Changes to a minibinder against the bacterial ribonuclease P protein

The target is the protein component of bacterial ribonuclease P, the enzyme that trims the 5′ leader from precursor tRNA. The site is a largely hydrophobic patch of β-sheet and adjoining helix, bordered by lysines and arginines.

Target sequence: MLPKRYKLTKRDGIKSILEEGEMIKTRYFVAKSIPDESGQSRFSILISAKISKKATIRNRLRRQIFEIIRLNIEEILKRGPRKTVILPRTSALSLTYQEIQKELLKTL

Starting binder, 85 residues: DVYDEAFDKGENSNYIFIAIAALHMAEEYELSDASREAYEALEERLESVLEAGNYDGAVLRSIFDKGWDILEAAEEAAEEEEEEQ

In silico complex, binder last:
């Protein structure tokens, strides 16, 4: 699993990321990010009950996204360290793991 | 759904994102009855404006600000419960 140091806490400047962050939008994911002065990249994943009422489905998607981040962290860090908020769109639920990886890395 | 359709139309995607994000974050807290009522009213308002195709930045920013206020109140309540003294 992704180490805790790579996860944004609820108050780790998420308001600034939302207000000022660079936005990247795809058919499956939307992300906003700003540079992270701490020298490491940190992430938050926002999955609404509206995307699926089933917590097991939402938790599975959250785990898949964190695993992809963990396995690809060196590639992701090529843009430099960033604080990123990730919002999966409903269409992401129809994707396989490999498709999630492909589409997610476009936004990170 | 109405959120995905709003993102596809795209003109004010930044404002759509922040309004949605504030509500999603507040949703993760145990809200007081008053905060729950405010959250549900605000969620209803967001869905209504998006269904109408109203992507006005000022309206969406107002929804973000109010959702953020709900989040902050919930965070304060959680901190008070944790401290006890």

All structures here are computed, and every statement about binding comes from a prediction of the interface rather than a measurement.

The binder lays its second helix across the sheet. Its first helix meets target Lys25 and Arg89, its third reaches target Lys50, and its fourth runs beside the target helix bearing Ile14, Lys15, Leu18 and Glu19. Each mutant is made from, and compared with, the best design so far, called the parent.

Glycine in place of Ala21 and tyrosine in place of Glu28, both in the binder's second helix, produce looser predicted binding than the parent's. Ala21 rests on target Leu18, whereas glycine only grazes Leu46, and the salt bridge from Glu28 to target Arg62 becomes a hydrogen bond. Either loss could matter, as could glycine's low helix propensity. Neither change is kept.

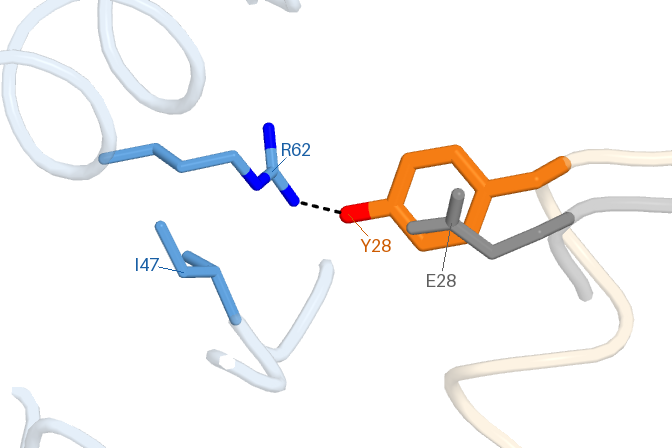
Tyrosine in place of binder Glu28, with the old side chain gray, the new one orange, and target Ile47 and Arg62 blue. These views use one predicted model apiece and draw its polar contacts as dashes; a bond that most other predictions lack is treated as absent in the text.

The mutant with methionine in place of Phe7, in the first helix, should bind about as well as the parent. Methionine keeps the backbone hydrogen bond to target Lys25 and the packing on Val30, but gives up the ring's packing against Lys25 and Arg89. A flexible hydrophobic side chain seems adequate here, though no better, and the parent stays.

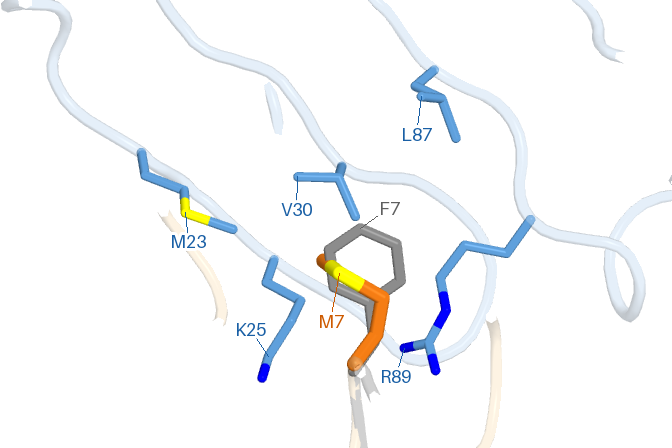
Methionine in place of binder Phe7, near target Lys25, Val30 and Arg89.

With leucine in place of Phe64 and isoleucine in place of Leu71, both in the fourth helix, predicted binding is greatly reduced. In the parent, Phe64 lies against target Lys15 and Glu19, while Leu71 has no lasting contact. The mutant cannot be placed reliably on the target and is dropped. The lost ring is the likelier cause, but the two changes are not separated.

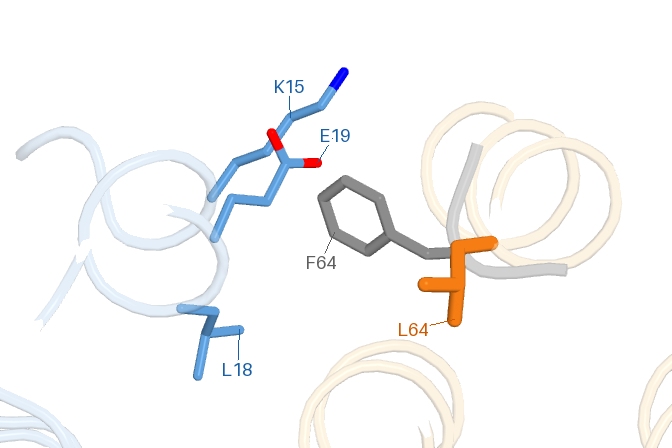
Leucine in place of binder Phe64, with target Lys15, Leu18 and Glu19.

As a result of putting phenylalanine in place of Ile18, in the binder's second helix, computed affinity decreases. The ring keeps isoleucine's contact with target Leu18 and adds Glu19, while binder Asp4 stops packing on target Thr90. These contacts do not readily explain the decline; perhaps a rigid ring fits awkwardly here. Isoleucine stays.

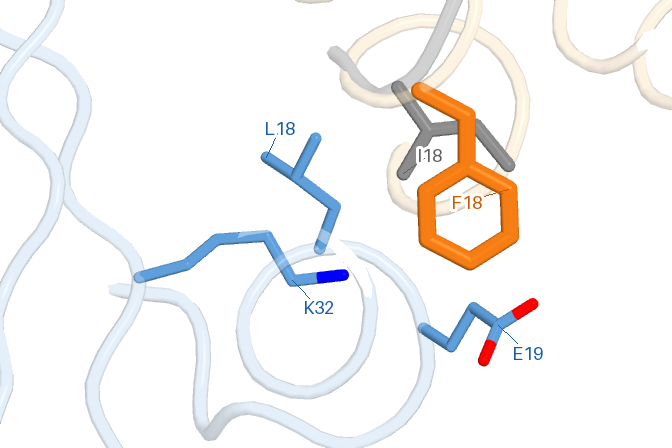
Phenylalanine in place of binder Ile18, near target Leu18, Glu19 and Lys32.

For serine in place of Glu43, in the third helix, predicted binding is steady. The glutamate packs against target Lys50 and forms a salt bridge with it, while serine hardly reaches it. That pairing seems dispensable, possibly because binder Glu47 also pairs with the same lysine. The parent is unchanged.

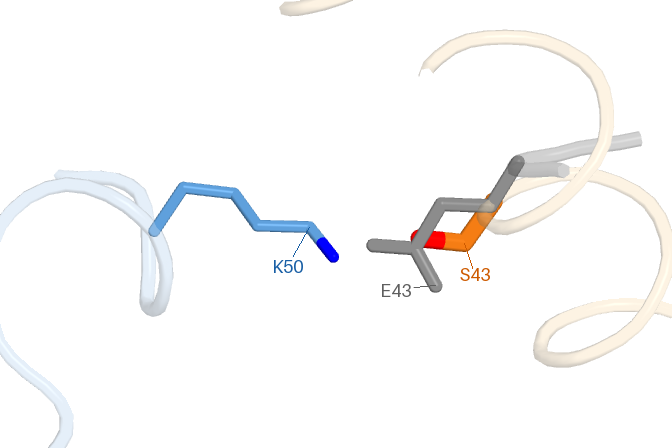
Serine in place of binder Glu43, beside target Lys50.

Leucine in place of Ser13, in the second helix, produces tighter predicted binding. Serine touches target Met23 and hydrogen-bonds to Lys25; leucine packs against both. Covering the methionine and the lysine's aliphatic stem is apparently worth more than the hydrogen bond. Elsewhere, binder Phe7 gains target Leu87 and binder His24 gains Ile47, while Asp4 lets go of target Thr90. This mutant becomes the parent.

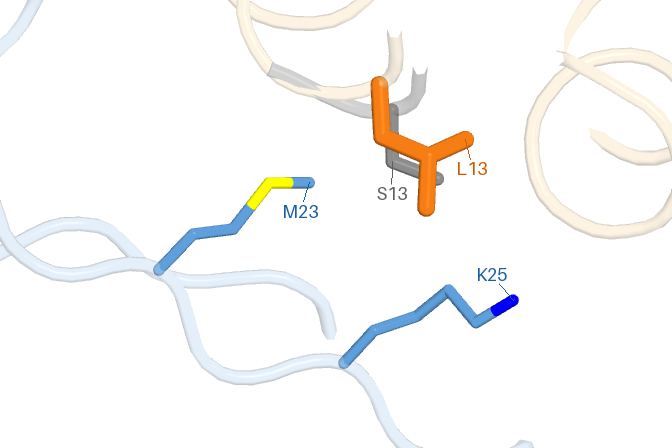
Leucine in place of binder Ser13, with target Met23 and Lys25.

The mutant with lysine in place of Ala21 and isoleucine in place of Glu75 should bind far less tightly than the parent. Ala21 sits against target Leu18, and Glu75, in the fourth helix, against target Lys10. No dependable bound arrangement emerges for the mutant, which is set aside. A long, charged side chain forced into a snug hydrophobic space is a plausible cause, although the lysine is not tested alone.

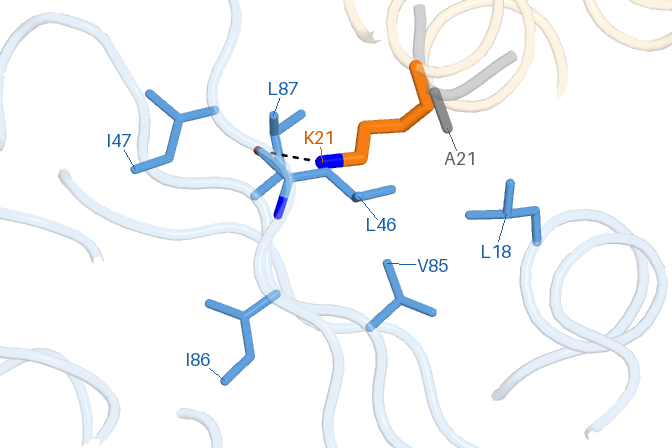
Lysine in place of binder Ala21, with target Leu18, Leu46, Val85 and Leu87.

With aspartate in place of Asn14, in the second helix, and asparagine in place of Phe64, modelled binding is sharply reduced. Aspartate turns a hydrogen bond to target Lys32 into a salt bridge, but the small polar asparagine loses the ring's hold on target Lys15 and Glu19. Binder Asp4, Phe7 and Leu13 also shed some packing. The new charge pair presumably cannot offset these losses, and neither change is kept.

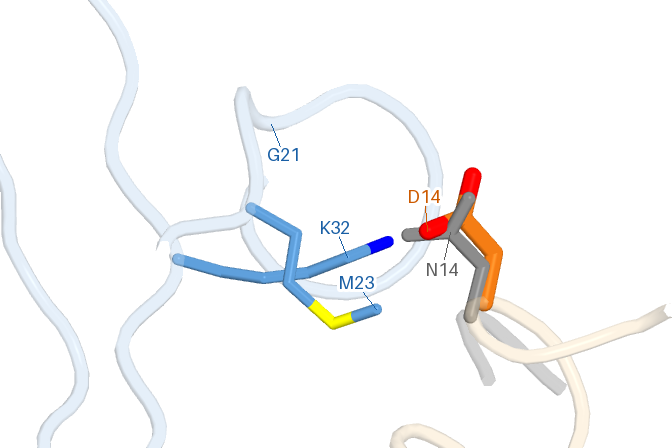
Aspartate in place of binder Asn14, near target Gly21, Met23 and Lys32.

As a result of putting tryptophan in place of Phe17, predicted affinity falls steeply. This second-helix residue sits at the center of the site, among target Leu18, Met23, Val30, Ala31, Lys32, Val85 and Leu87. Tryptophan keeps all but Ala31, and binder Phe7 loses target Leu87. So modest a shift in contacts hardly explains the penalty; the larger indole probably strains a pocket suited to a phenyl ring. Phe17 stays.

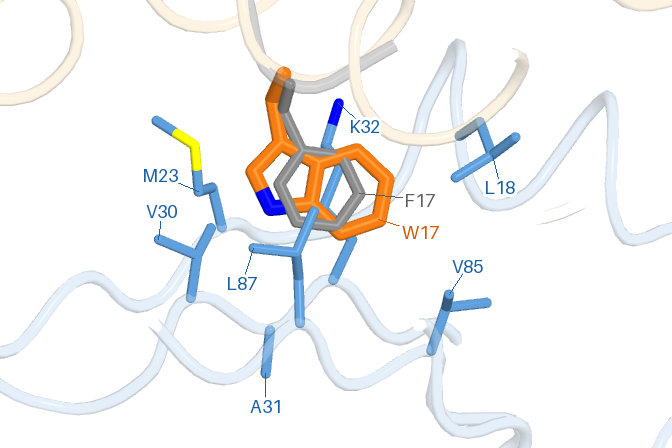
Tryptophan in place of binder Phe17, among target Leu18, Met23, Val30, Ala31, Lys32, Val85 and Leu87.

The mutant with tryptophan in place of Tyr3, in the first helix, should bind much as the parent does. Either ring lies against target Lys50, so the extra aromatic surface seems to add little. Binder Asp8 and Glu27 gain polar contacts with target Lys25 and Ser48, respectively, and His24 loses target Ile47, with no net benefit. Tyrosine is retained.

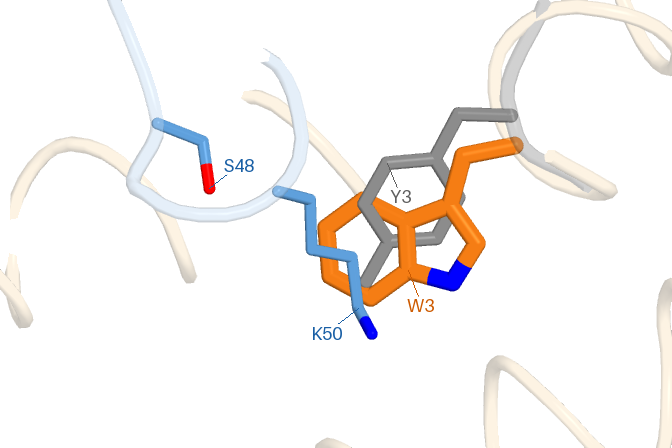
Tryptophan in place of binder Tyr3, with target Ser48 and Lys50.

For alanine in place of Glu75, computed binding is steady. The contact with target Lys10 disappears at no evident cost, and the parent stays. This tolerance suggests that the lysine at binder position 21 did most of the damage when it was paired with isoleucine here.

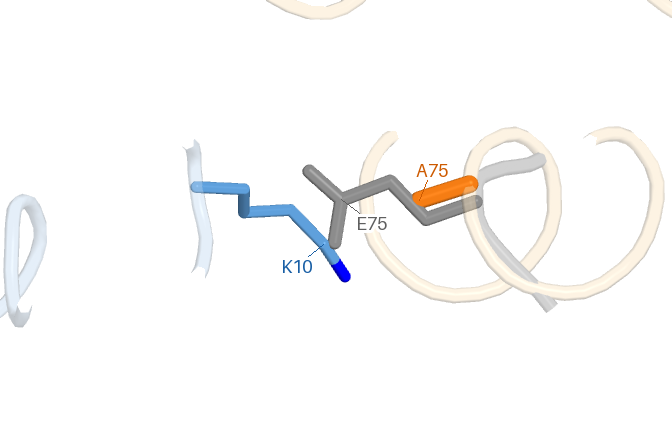
Alanine in place of binder Glu75, near target Lys10.

Tyrosine in place of Phe7 and phenylalanine in place of Trp68 together produce looser predicted binding. Tyrosine keeps target Val30 and the backbone hydrogen bond to Lys25, but loses Met23 and Leu87. In the fourth helix, the smaller ring keeps target Lys15 and Leu18 but loses Ile14. Binder Phe17 and Ile20 also lose some packing, and Asp65 approaches the like charge of target Glu19. Thinner hydrophobic coverage may be responsible, though neither change can be singled out. Both are dropped.

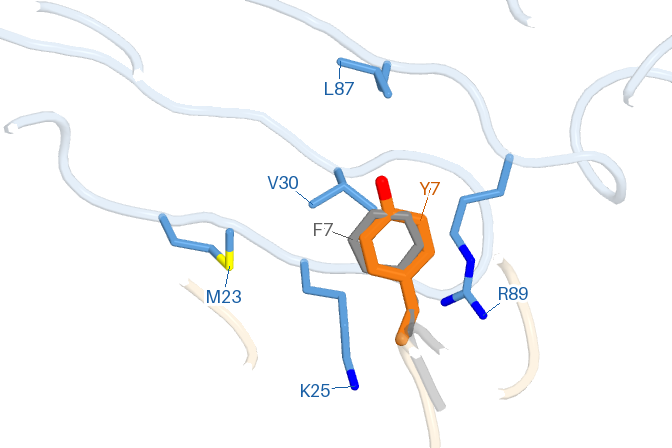
Tyrosine in place of binder Phe7, near target Met23, Lys25, Val30 and Leu87.

The mutant with leucine in place of the binder's Ile18 should bind about as well as the parent. The new side chain still touches target Leu18 and also reaches Glu19, while binder Trp68 loses target Ile14. As with phenylalanine here, reaching Glu19 is evidently not enough to help. The change is not carried forward.

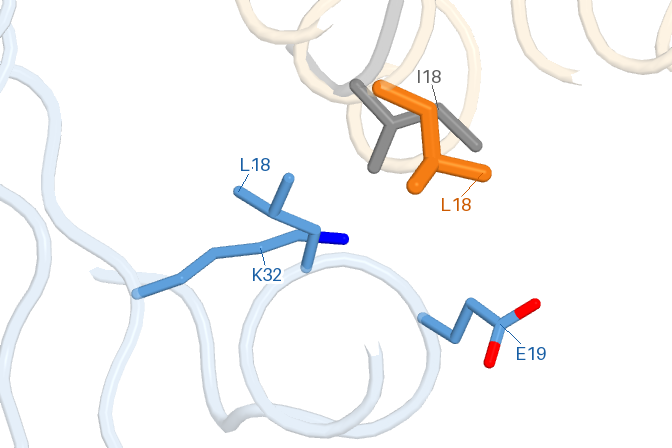
Leucine in place of binder Ile18, with target Leu18, Glu19 and Lys32.

With methionine in place of Ile18 and tyrosine in place of Leu71, predicted binding is enhanced. Methionine adds target Glu19 to the existing contact with Leu18, and tyrosine just brushes target Lys10, where leucine had no stable contact. Binder Phe64 now reaches target Leu18, and Glu75 forms a salt bridge with target Lys10. The flexible methionine may fit more comfortably, or the tyrosine may settle the fourth helix; the credit cannot be divided. Both pass into the new parent.

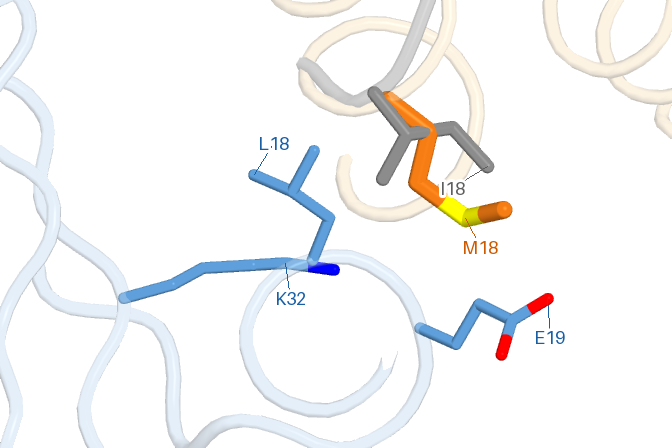
Methionine in place of binder Ile18, near target Leu18, Glu19 and Lys32.

As a result of putting isoleucine in place of Phe64, expected affinity decreases. The ring spans target Lys15, Leu18 and Glu19, whereas isoleucine makes no persistent contact. Binder Glu72 gains a salt bridge to target Lys15, but Glu43 and Trp68 lose target Lys50 and Ile14, respectively. With position 64 changed alone, it appears that hydrophobicity is insufficient without the ring's reach and flat face. Phe64 stays.

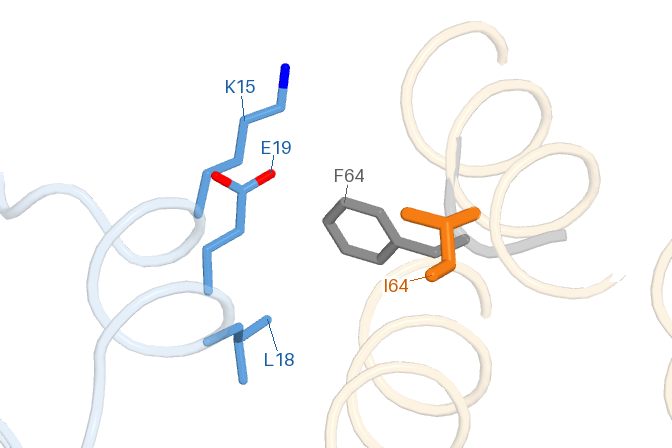
Isoleucine in place of binder Phe64, with target Lys15, Leu18 and Glu19.

The mutant with tyrosine in place of His24, in the second helix, should bind more avidly than the parent. Histidine touches target Leu46, Ile47 and Ser48 and hydrogen-bonds to the Ser48 backbone. Tyrosine gives up that bond and Ile47 but extends to Leu87, while binder Glu27 gains packing on target Ser48. The longer aromatic side chain probably covers the hydrophobic sheet better. The change is kept.

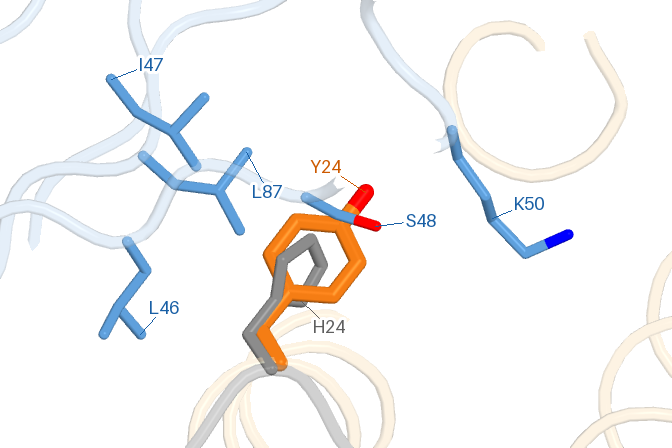
Tyrosine in place of binder His24, near target Leu46, Ile47, Ser48 and Leu87.

That mutant is the best design overall. It differs from the start by Leu13, Met18, Tyr24 and Tyr71, and is predicted to bind far better, with a confidently modelled interface.

Final sequence: DVYDEAFDKGENLNYIFMAIAALYMAEEYELSDASREAYEALEERLESVLEAGNYDGAVLRSIFDKGWDIYEAAEEAAEEEEEEQ

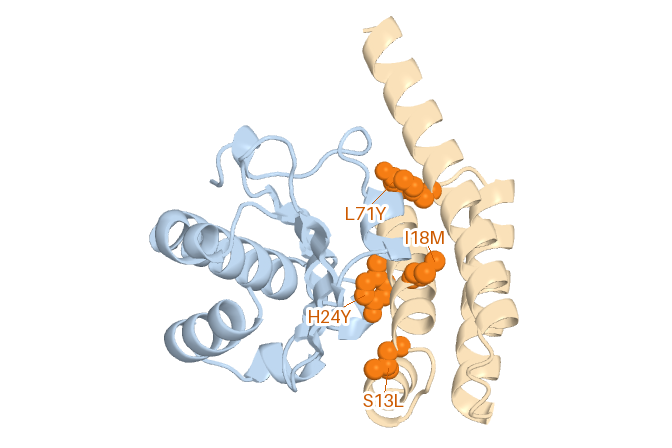
The final complex, with the target pale blue, the binder pale orange, and side chains that differ from the start as orange spheres.

The predictions favor a binder whose second helix presents a closely fitted hydrophobic face: phenylalanine at 17 in the central pocket, leucine at 13 over target Met23, and tyrosine at 24 over target Leu46 and Leu87. Alanine looks the safest choice at 21, although its replacements come only in pairs. Against the target helix, they favor phenylalanine at 64, probably tryptophan at 68, and methionine at 18 together with tyrosine at 71. In the first helix, position 7 accepts phenylalanine or methionine, and position 3 tyrosine or tryptophan.

Around this core, binder Asp4 and Asp8 pair with target Arg89, Glu28 with target Arg62, and Glu47 with target Lys50, though not every acid matters: binder Glu43 or Glu75 can be replaced with little predicted effect in the parents tested. The things to avoid are a larger ring at 17, phenylalanine at 18, loss of the ring at 64 and, more tentatively, glycine or lysine at 21.